Designing a minibinder against the thioesterase YigI

The starting design is a helical minibinder of 86 residues that lays its first two helices across the strands of its target, the medium/long-chain acyl-CoA thioesterase YigI from Pseudomonadota. All structures and binding effects described here are predicted by computation, not measured in a laboratory.

Target sequence: MSVSIPAGFTALHLRPNPYIEACGPLYGRLDAGQLVLGLRVEHRHCNPGGTCHGGMLTTLADMLLVLGATLQAGDTRYMLTVNLNCDFIGPAAHGSWLEGRLQVLRRTRSLVFCQGAITADGALVLRLNGIAKPSGEPDPSFSPARLMGGAAQP

Starting design: SSEENMTPQERPNKTIKAMIYRVLPILEERARGTNDLKTLQFMLEIVDSFLEVNGELSDPVAKALFADASKLQALLRRKIAEAKGQ

Folding the sequences together gives this model.
Amino acid sequence: MSVSIPAGFTALHLRPNPYIEACGPLYGRLDAGQLVLGLRVEHRHCNPGGTCHGGMLTTLADMLLVLGATLQAGDTRYMLTVNLNCDFIGPAAHGSWLEGRLQVLRRTRSLVFCQGAITADGALVLRLNGIAKPSGEPDPSFSPARLMGGAAQP
Amino acid sequence: SSEENMTPQERPNKTIKAMIYRVLPILEERARGTNDLKTLQFMLEIVDSFLEVNGELSDPVAKALFADASKLQALLRRKIAEAKGQ
Repeated sequence: MSVSIPAGFTALHLRPNPYIEACGPLYGRLDAGQLVLGLRVEHRHCNPGGTCHGGMLTTLADMLLVLGATLQAGDTRYMLTVNLNCDFIGPAAHGSWLEGRLQVLRRTRSLVFCQGAITADGALVLRLNGIAKPSGEPDPSFSPARLMGGAAQP
Repeated sequence: SSEENMTPQERPNKTIKAMIYRVLPILEERARGTNDLKTLQFMLEIVDSFLEVNGELSDPVAKALFADASKLQALLRRKIAEAKGQ
């Protein structure tokens, strides 16, 4: 069966990133201005036991941290990961739809403190805490619309 | 107090302090092991944010983190001055 992407999600338009290209495509939508990051668990993401590899979940958690901090803290600078802690508390089966959401807890001049979660078909599978650090210059061309990019926009 | 009795702001503050607690000793070790100016300046920006957060809080954990971050800030400032030839 062809695996559909849930309504409202589009493939993210990211800077060239061979690592994420090998893992992707990553999907996104906005919910009241907040990022919802999506991924369909495919065979290539799975460990030998047939569930999403913990390292793949960690990759998604890191992208959630940096993209979520950019969008939700309102800072278009490139985000560096200073800290990422992940608690793996449930399996993500092959074929499940992963959704990640991030909460900004505090922003200082130099850091964004965050927490977040990833669900698989609505069941919690990962909790994260993280610190993102804006670096370099603001990118005036960055926008949520460009990130969500648009050939198939509803 | 337990998490059930925390105010809405006390829970995020507890999470933030836990993240600082985990990162701060690693920064201290790295700061002692490098004289690279850009690395030292990068770490100082992080430590300054840790001081800002914990300086706003009055609980014993925040005060202890503030004290540790203050010592690291002083070390970083001294090493930065030395790296600049000052």

The binder's Ile16, Met19, Ile20, Phe50 and Val53 gather around the target's Phe113, in a hydrophobic patch that includes Leu105, Leu111 and Ile131. Around this patch, binder glutamates form salt bridges with the target's Arg106 and Lys133, and helix 2 passes the target loop running from Thr108 to Ser110. Each candidate is made from the baseline, the best design so far, and judged against it.

What happens if we change methionine 19 to isoleucine? From helix 1, the methionine rests against the target's Phe113, Asn129, Gly130 and Ile131.

Prediction: The candidate is less likely to bind, by the model. Ile19 keeps Asn129 and Ile131 but loses Phe113 and Gly130, probably because a shorter, branched side chain cannot reach as far.

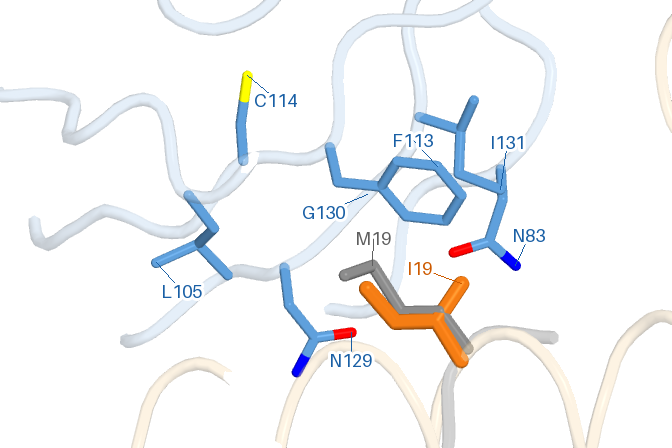
Methionine 19 to isoleucine, with the old side chain gray, the new one orange, and target residues including Phe113, Asn129 and Ile131 blue. These views use one predicted model apiece and draw its polar contacts as dashes; only those that persist from model to model count as bonds in the text.

What about arginine 22 to isoleucine together with valine 53 to tyrosine? Arg22, in helix 1, hydrogen-bonds to the target's Asn85, while Val53, in helix 2, touches its Arg106 and Phe113.

Prediction: The model makes binding far less likely and finds no reliable placement for the binder. Tyrosine may be too bulky for the valine's space, but either mutation could be responsible.

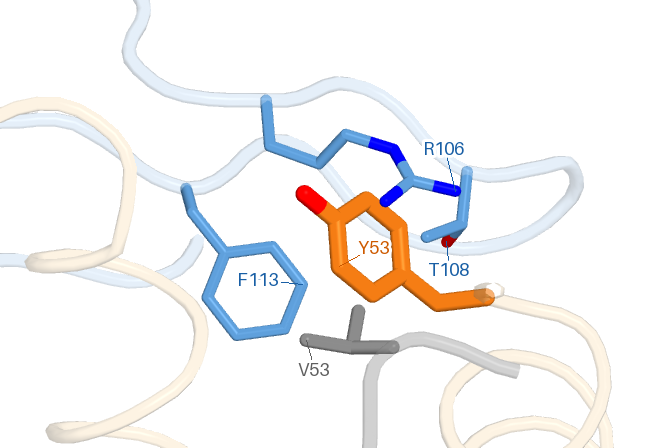
Valine 53 to tyrosine, laid onto the baseline's pose beside the target's Arg106, Thr108 and Phe113.

How does the design respond to isoleucine 20 to valine with serine 49 to threonine? Ile20 leans on the target's Phe113. Ser49, in helix 2, hydrogen-bonds to the target's Thr108 and touches its Leu111.

Prediction: It is far less likely to bind, and the modelled complex is too uncertain to show new contacts. Valine may leave a gap over Phe113, or threonine's extra methyl group may crowd the loop.

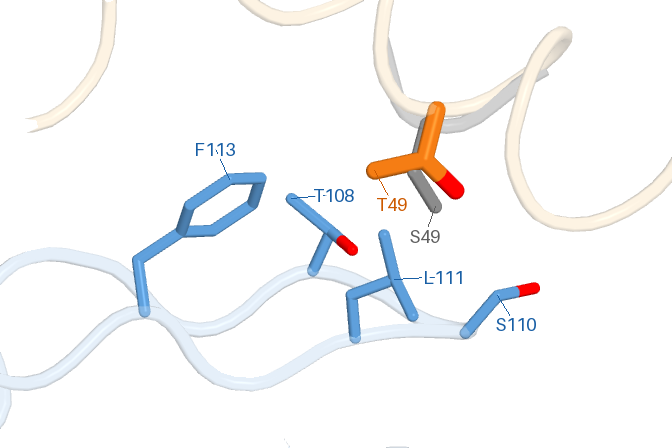
Serine 49 to threonine, near the target's Thr108, Ser110 and Leu111.

What follows from isoleucine 16 to tryptophan and glutamate 45 to histidine? Ile16, in helix 1, sits among the target's Leu105, Arg106 and Phe113, and Glu45, in helix 2, makes the salt bridge to its Lys133.

Prediction: Binding becomes much less likely, by the model, with no dependable pose. Plausibly the large indole ring does not fit, and a mostly neutral histidine cannot replace the negative charge, though the two effects are not separated.

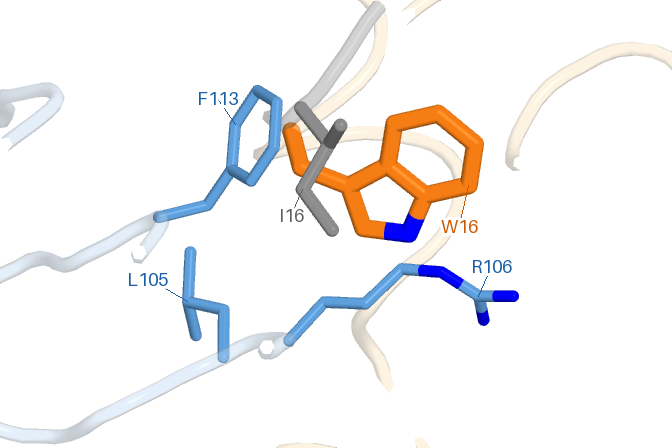
Isoleucine 16 to tryptophan, among the target's Leu105, Arg106 and Phe113.

What if we change methionine 19 to glutamine? This puts a polar chain of similar length where methionine meets the target's Phe113 and the strand from Asn129 to Ile131.

Prediction: By the model, this candidate is less likely to bind. Gln19 touches Asn129 and Ile131 and hydrogen-bonds to the backbone of Gly130, but loses Phe113. The new bond apparently does not repay the lost hydrophobic contact.

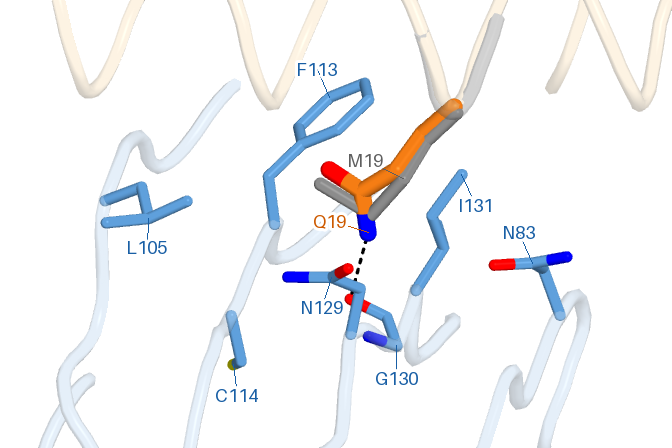
Methionine 19 to glutamine, with the target's Phe113, Asn129, Gly130 and Ile131.

What does serine 49 to histidine do on its own? A ring replaces the small side chain that bonds to the target's Thr108 and lies against its Leu111.

Prediction: This single mutation leaves the design far less likely to bind, and the model cannot place it with confidence. The space beside the loop is probably too tight for a ring.

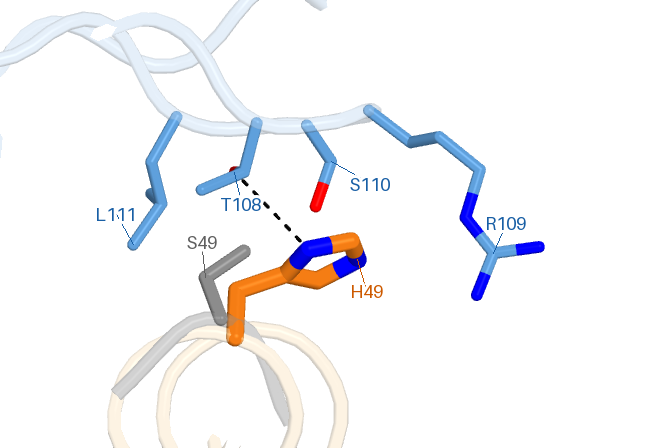
Serine 49 to histidine, beside the target's Thr108, Arg109, Ser110 and Leu111.

And glutamate 45 to leucine with serine 49 to tyrosine? The glutamate pairs with the target's Lys133, and the serine meets its Thr108 and Leu111.

Prediction: The model rates the pair far less likely to bind and offers no trustworthy arrangement. Crowding at position 49 would agree with the histidine result, and removing the charge opposite Lys133 may add to the cost.

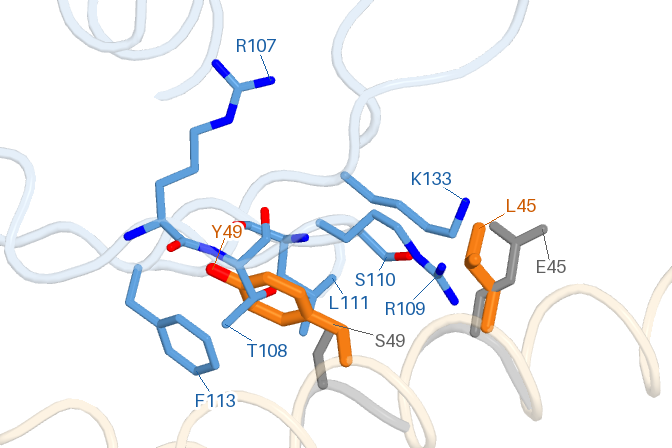
Serine 49 to tyrosine and glutamate 45 to leucine, laid onto the baseline's pose near the target's Thr108, Leu111 and Lys133.

What comes of arginine 22 to tyrosine, given that the arginine lies against the target's Asn85 and hydrogen-bonds to it?

Prediction: The candidate is about as likely to bind, by the model, so the baseline stays. Tyr22 makes no lasting target contact, and the binder's Val53 loses touch with the target's Arg106. The bond to Asn85 seems to contribute little.

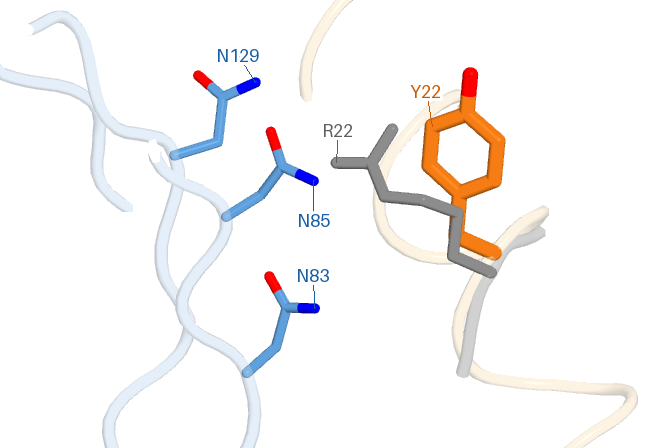
Arginine 22 to tyrosine, near the target's Asn83, Asn85 and Asn129.

How do phenylalanine 42 to histidine and isoleucine 46 to phenylalanine fare together? Both original residues touch the target's Lys133 from helix 2, and Ile46 also meets its Val82 and Leu111.

Prediction: Binding is far less likely in the model. His42 still touches Lys133, while Phe46 keeps only Val82 and Leu111. The binder's Thr15 gains a hydrogen bond to the target's Gln115, but Arg22 loses its bond to the target's Asn85, Glu45 its packing against Lys133, and Phe50 its contact with Ile131. Such scattered changes suggest a shifted binder, perhaps pushed by the larger residue at 46.

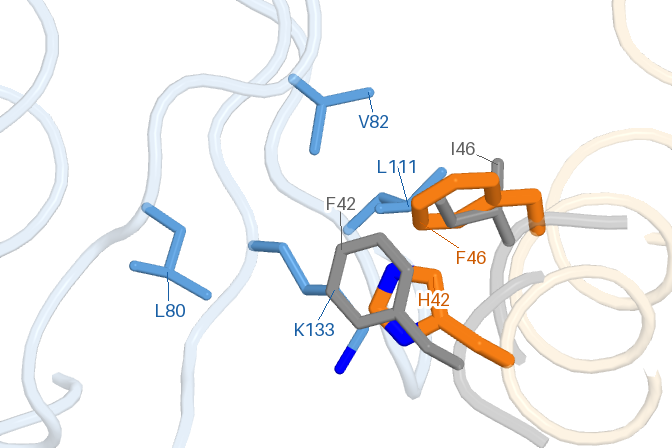
Isoleucine 46 to phenylalanine and phenylalanine 42 to histidine, with the target's Leu80, Val82, Leu111 and Lys133.

What would you expect from valine 23 to threonine with glutamate 52 to aspartate? Val23, in helix 1, touches the target's Asn83. Glu52, in helix 2, forms a salt bridge with the target's Arg106 and rests against its Thr108.

Prediction: The model finds this candidate less likely to bind. Thr23 only grazes the target's Asn83 and Ile131, Asp52 just brushes its Arg109, and the binder's Arg22 loses its bond to Asn85. Aspartate keeps the charge but seems too short to reach Arg106, although the threonine may share the blame.

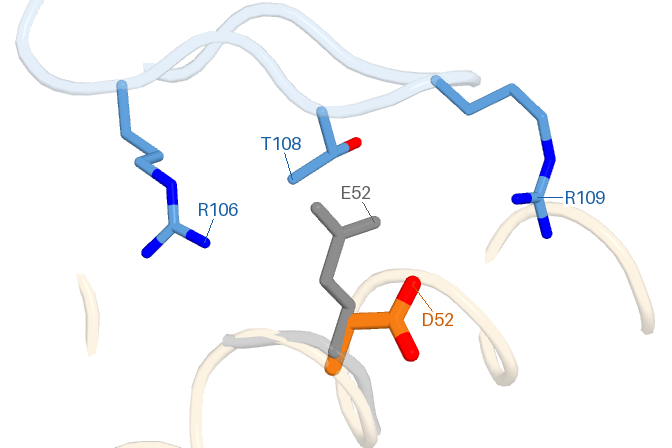
Glutamate 52 to aspartate, near the target's Arg106, Thr108 and Arg109.

What about methionine 19 to valine, at the position that spans the target's Phe113, Asn129, Gly130 and Ile131?

Prediction: Valine makes binding far less likely, by the model, and retains only Asn129 and Ile131. Like isoleucine and glutamine it loses Phe113, and being the smallest, it probably leaves the largest hollow.

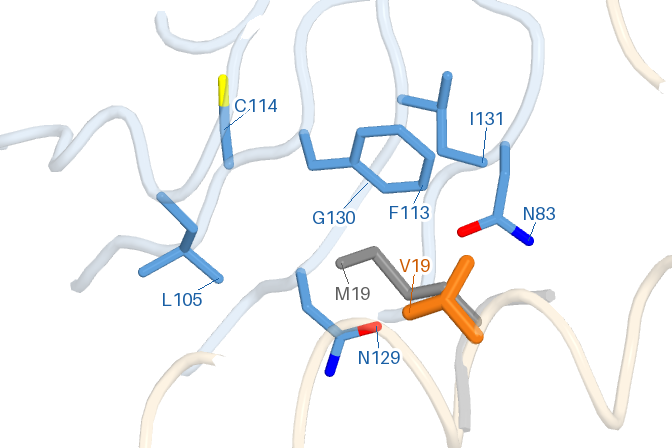
Methionine 19 to valine, with the target's Phe113, Asn129 and Ile131.

Where does arginine 22 to asparagine with phenylalanine 50 to tyrosine take us? Arg22 bonds to the target's Asn85, and Phe50, in helix 2, nestles against its Leu111, Phe113 and Ile131.

Prediction: The candidate is much less likely to bind, and the model settles on no convincing pose. Since position 22 tolerates tyrosine, suspicion falls on the new hydroxyl at 50, in hydrophobic surroundings, but neither mutation is tested alone.

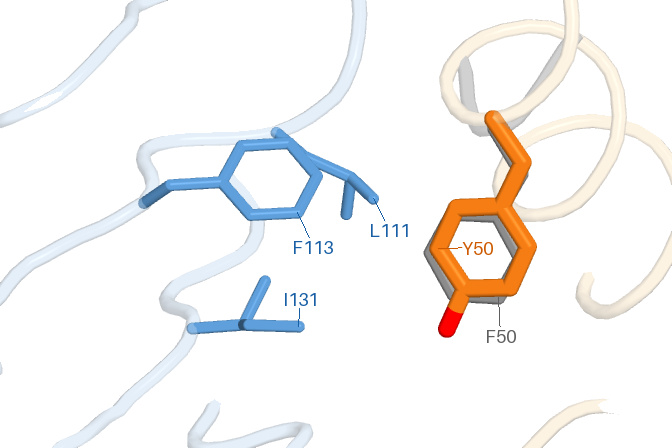
Phenylalanine 50 to tyrosine, among the target's Leu111, Phe113 and Ile131.

What happens with valine 23 to threonine and serine 49 to aspartate? The valine touches the target's Asn83, and the serine bonds to its Thr108 beside Leu111.

Prediction: This candidate is more likely to bind, by the model, and becomes the baseline with both mutations. Thr23 hydrogen-bonds to Asn83. Asp49 keeps the serine's contacts and adds hydrogen bonds to the target's Ser110 side chain and the backbone of Arg109 and Ser110. Elsewhere, the binder's Arg22 gains a bond to the target's Asn129, while Val53 loses contact with Arg106. A compact carboxylate probably suits the loop by accepting bonds from its hydroxyls and backbone amides, though neither mutation can be credited alone.

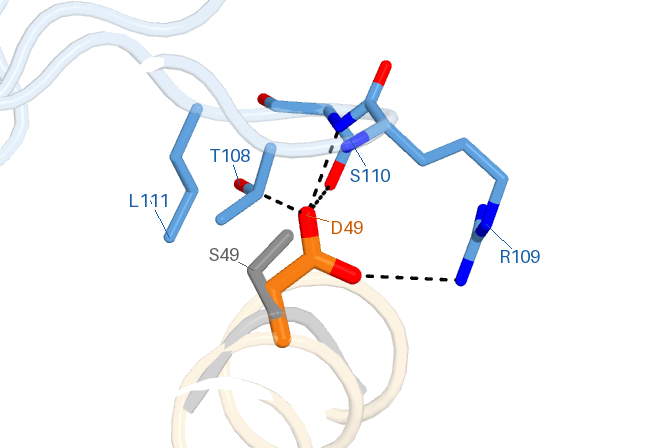
Serine 49 to aspartate, beside the target's Thr108, Arg109, Ser110 and Leu111.

What does phenylalanine 42 to tyrosine do? In this baseline, the phenylalanine lies against the target's Leu80 and Lys133.

Prediction: The modelled likelihood of binding hardly moves, and phenylalanine stays. Tyr42 keeps Lys133 but loses Leu80, which suggests that the Leu80 contact is a minor one.

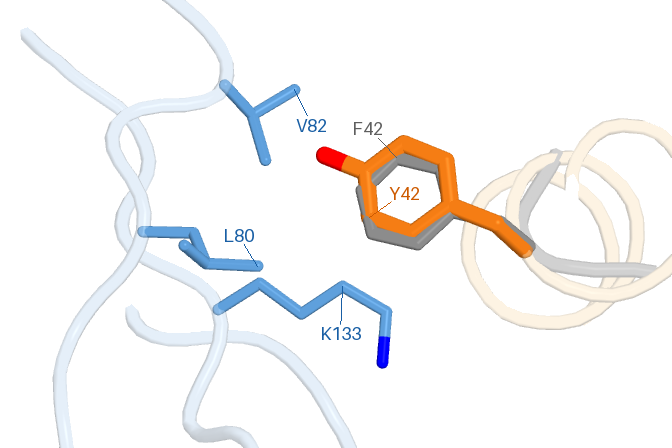
Phenylalanine 42 to tyrosine, near the target's Leu80, Val82 and Lys133.

How about proline 12 to lysine? The proline sits early in helix 1 and touches the target's Leu105.

Prediction: The model finds binding more likely, and Lys12 joins the baseline. It touches Leu105 just as proline does, so the contacts do not explain the gain. An effect on the shape or flexibility of the helix's start is one possibility.

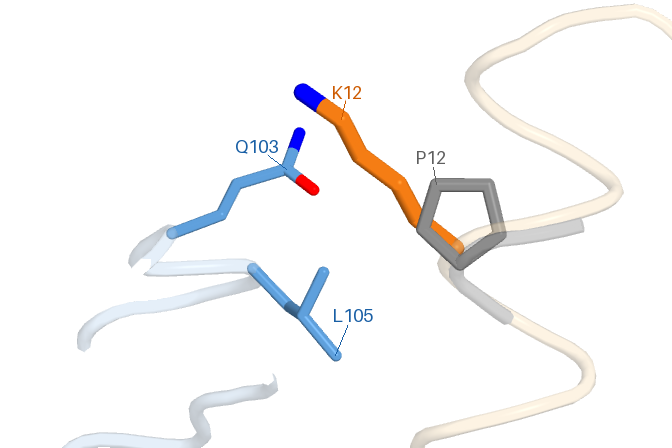
Proline 12 to lysine, near the target's Gln103 and Leu105.

What follows from arginine 11 to lysine, at a helix 1 position with no persistent target contact?

Prediction: Binding is about as likely as before, by the model, and the mutation is not kept. Lys11 also makes no stable contact, and keeping the positive charge presumably leaves little changed.

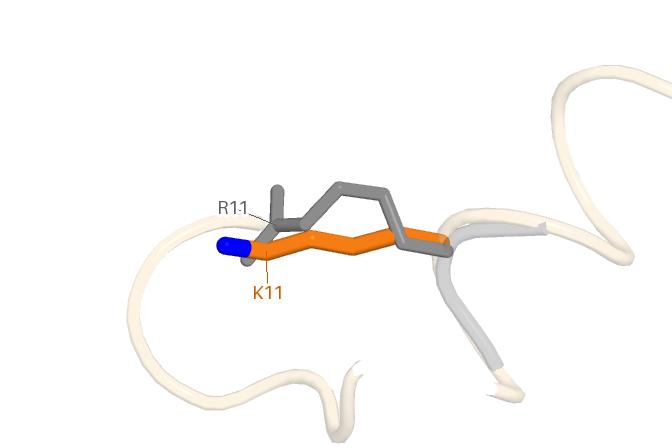
Arginine 11 to lysine, with no target residue close enough to be drawn.

And what of asparagine 54 to serine, in helix 2, with isoleucine 80 to valine, in helix 3? Neither original residue consistently touches the target.

Prediction: The model rates the candidate about equally likely to bind, and the baseline stands. Neither new residue engages the target, which probably explains the lack of effect.

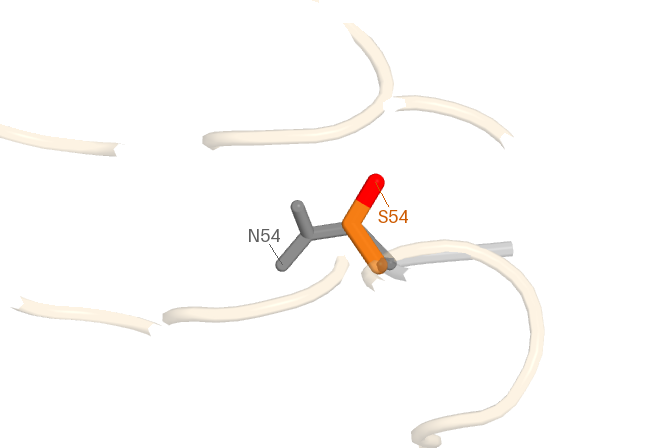
Asparagine 54 to serine, with no target residue near enough to appear.

The best design overall carries proline 12 to lysine, valine 23 to threonine and serine 49 to aspartate. By the model it is far more likely to bind than the start, and its interface is predicted with confidence. Here Asp49 hydrogen-bonds to the target's Thr108 and the backbone of Ser110 and Leu111, while Thr23 no longer holds a steady contact.

Final design: SSEENMTPQERKNKTIKAMIYRTLPILEERARGTNDLKTLQFMLEIVDDFLEVNGELSDPVAKALFADASKLQALLRRKIAEAKGQ

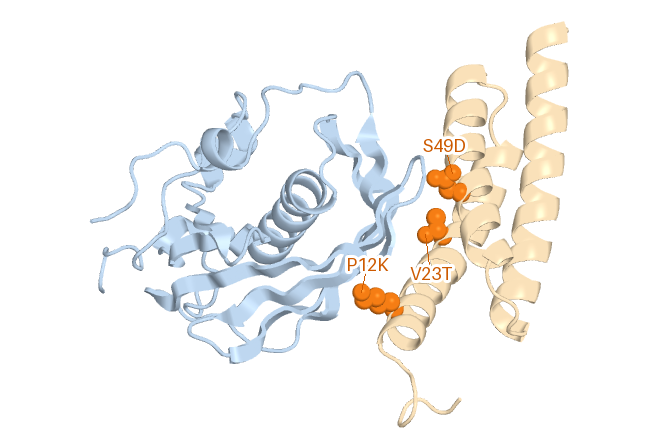
The whole final complex, with the target pale blue, the binder pale orange, and the side chains that differ from the start as orange spheres.

So what does YigI want from a binder? The predictions favor a closely fitted hydrophobic face over the target's Phe113 and its neighbors, built from the binder's Ile16, Met19, Ile20, Ile46, Phe50 and Val53. The evidence is clearest at position 19, where long, flexible, nonpolar methionine outperforms the branched and polar replacements. Extra bulk at 16, 46 or 53, a shorter chain at 20 and a hydroxyl at 50 all look risky, though each is seen only alongside another mutation.

Around that face, the predictions favor aspartate at 49 to meet the target's loop, in company with threonine at 23, and lysine over proline at 12. They argue against rings at 49, and possibly threonine there too. They also support keeping the binder's glutamates, with Glu45 reaching the target's Lys133 and Glu52 its Arg106, alongside the untested Glu56. Binder positions 11, 22, 42, 54 and 80 each tolerate a replacement with no predicted gain.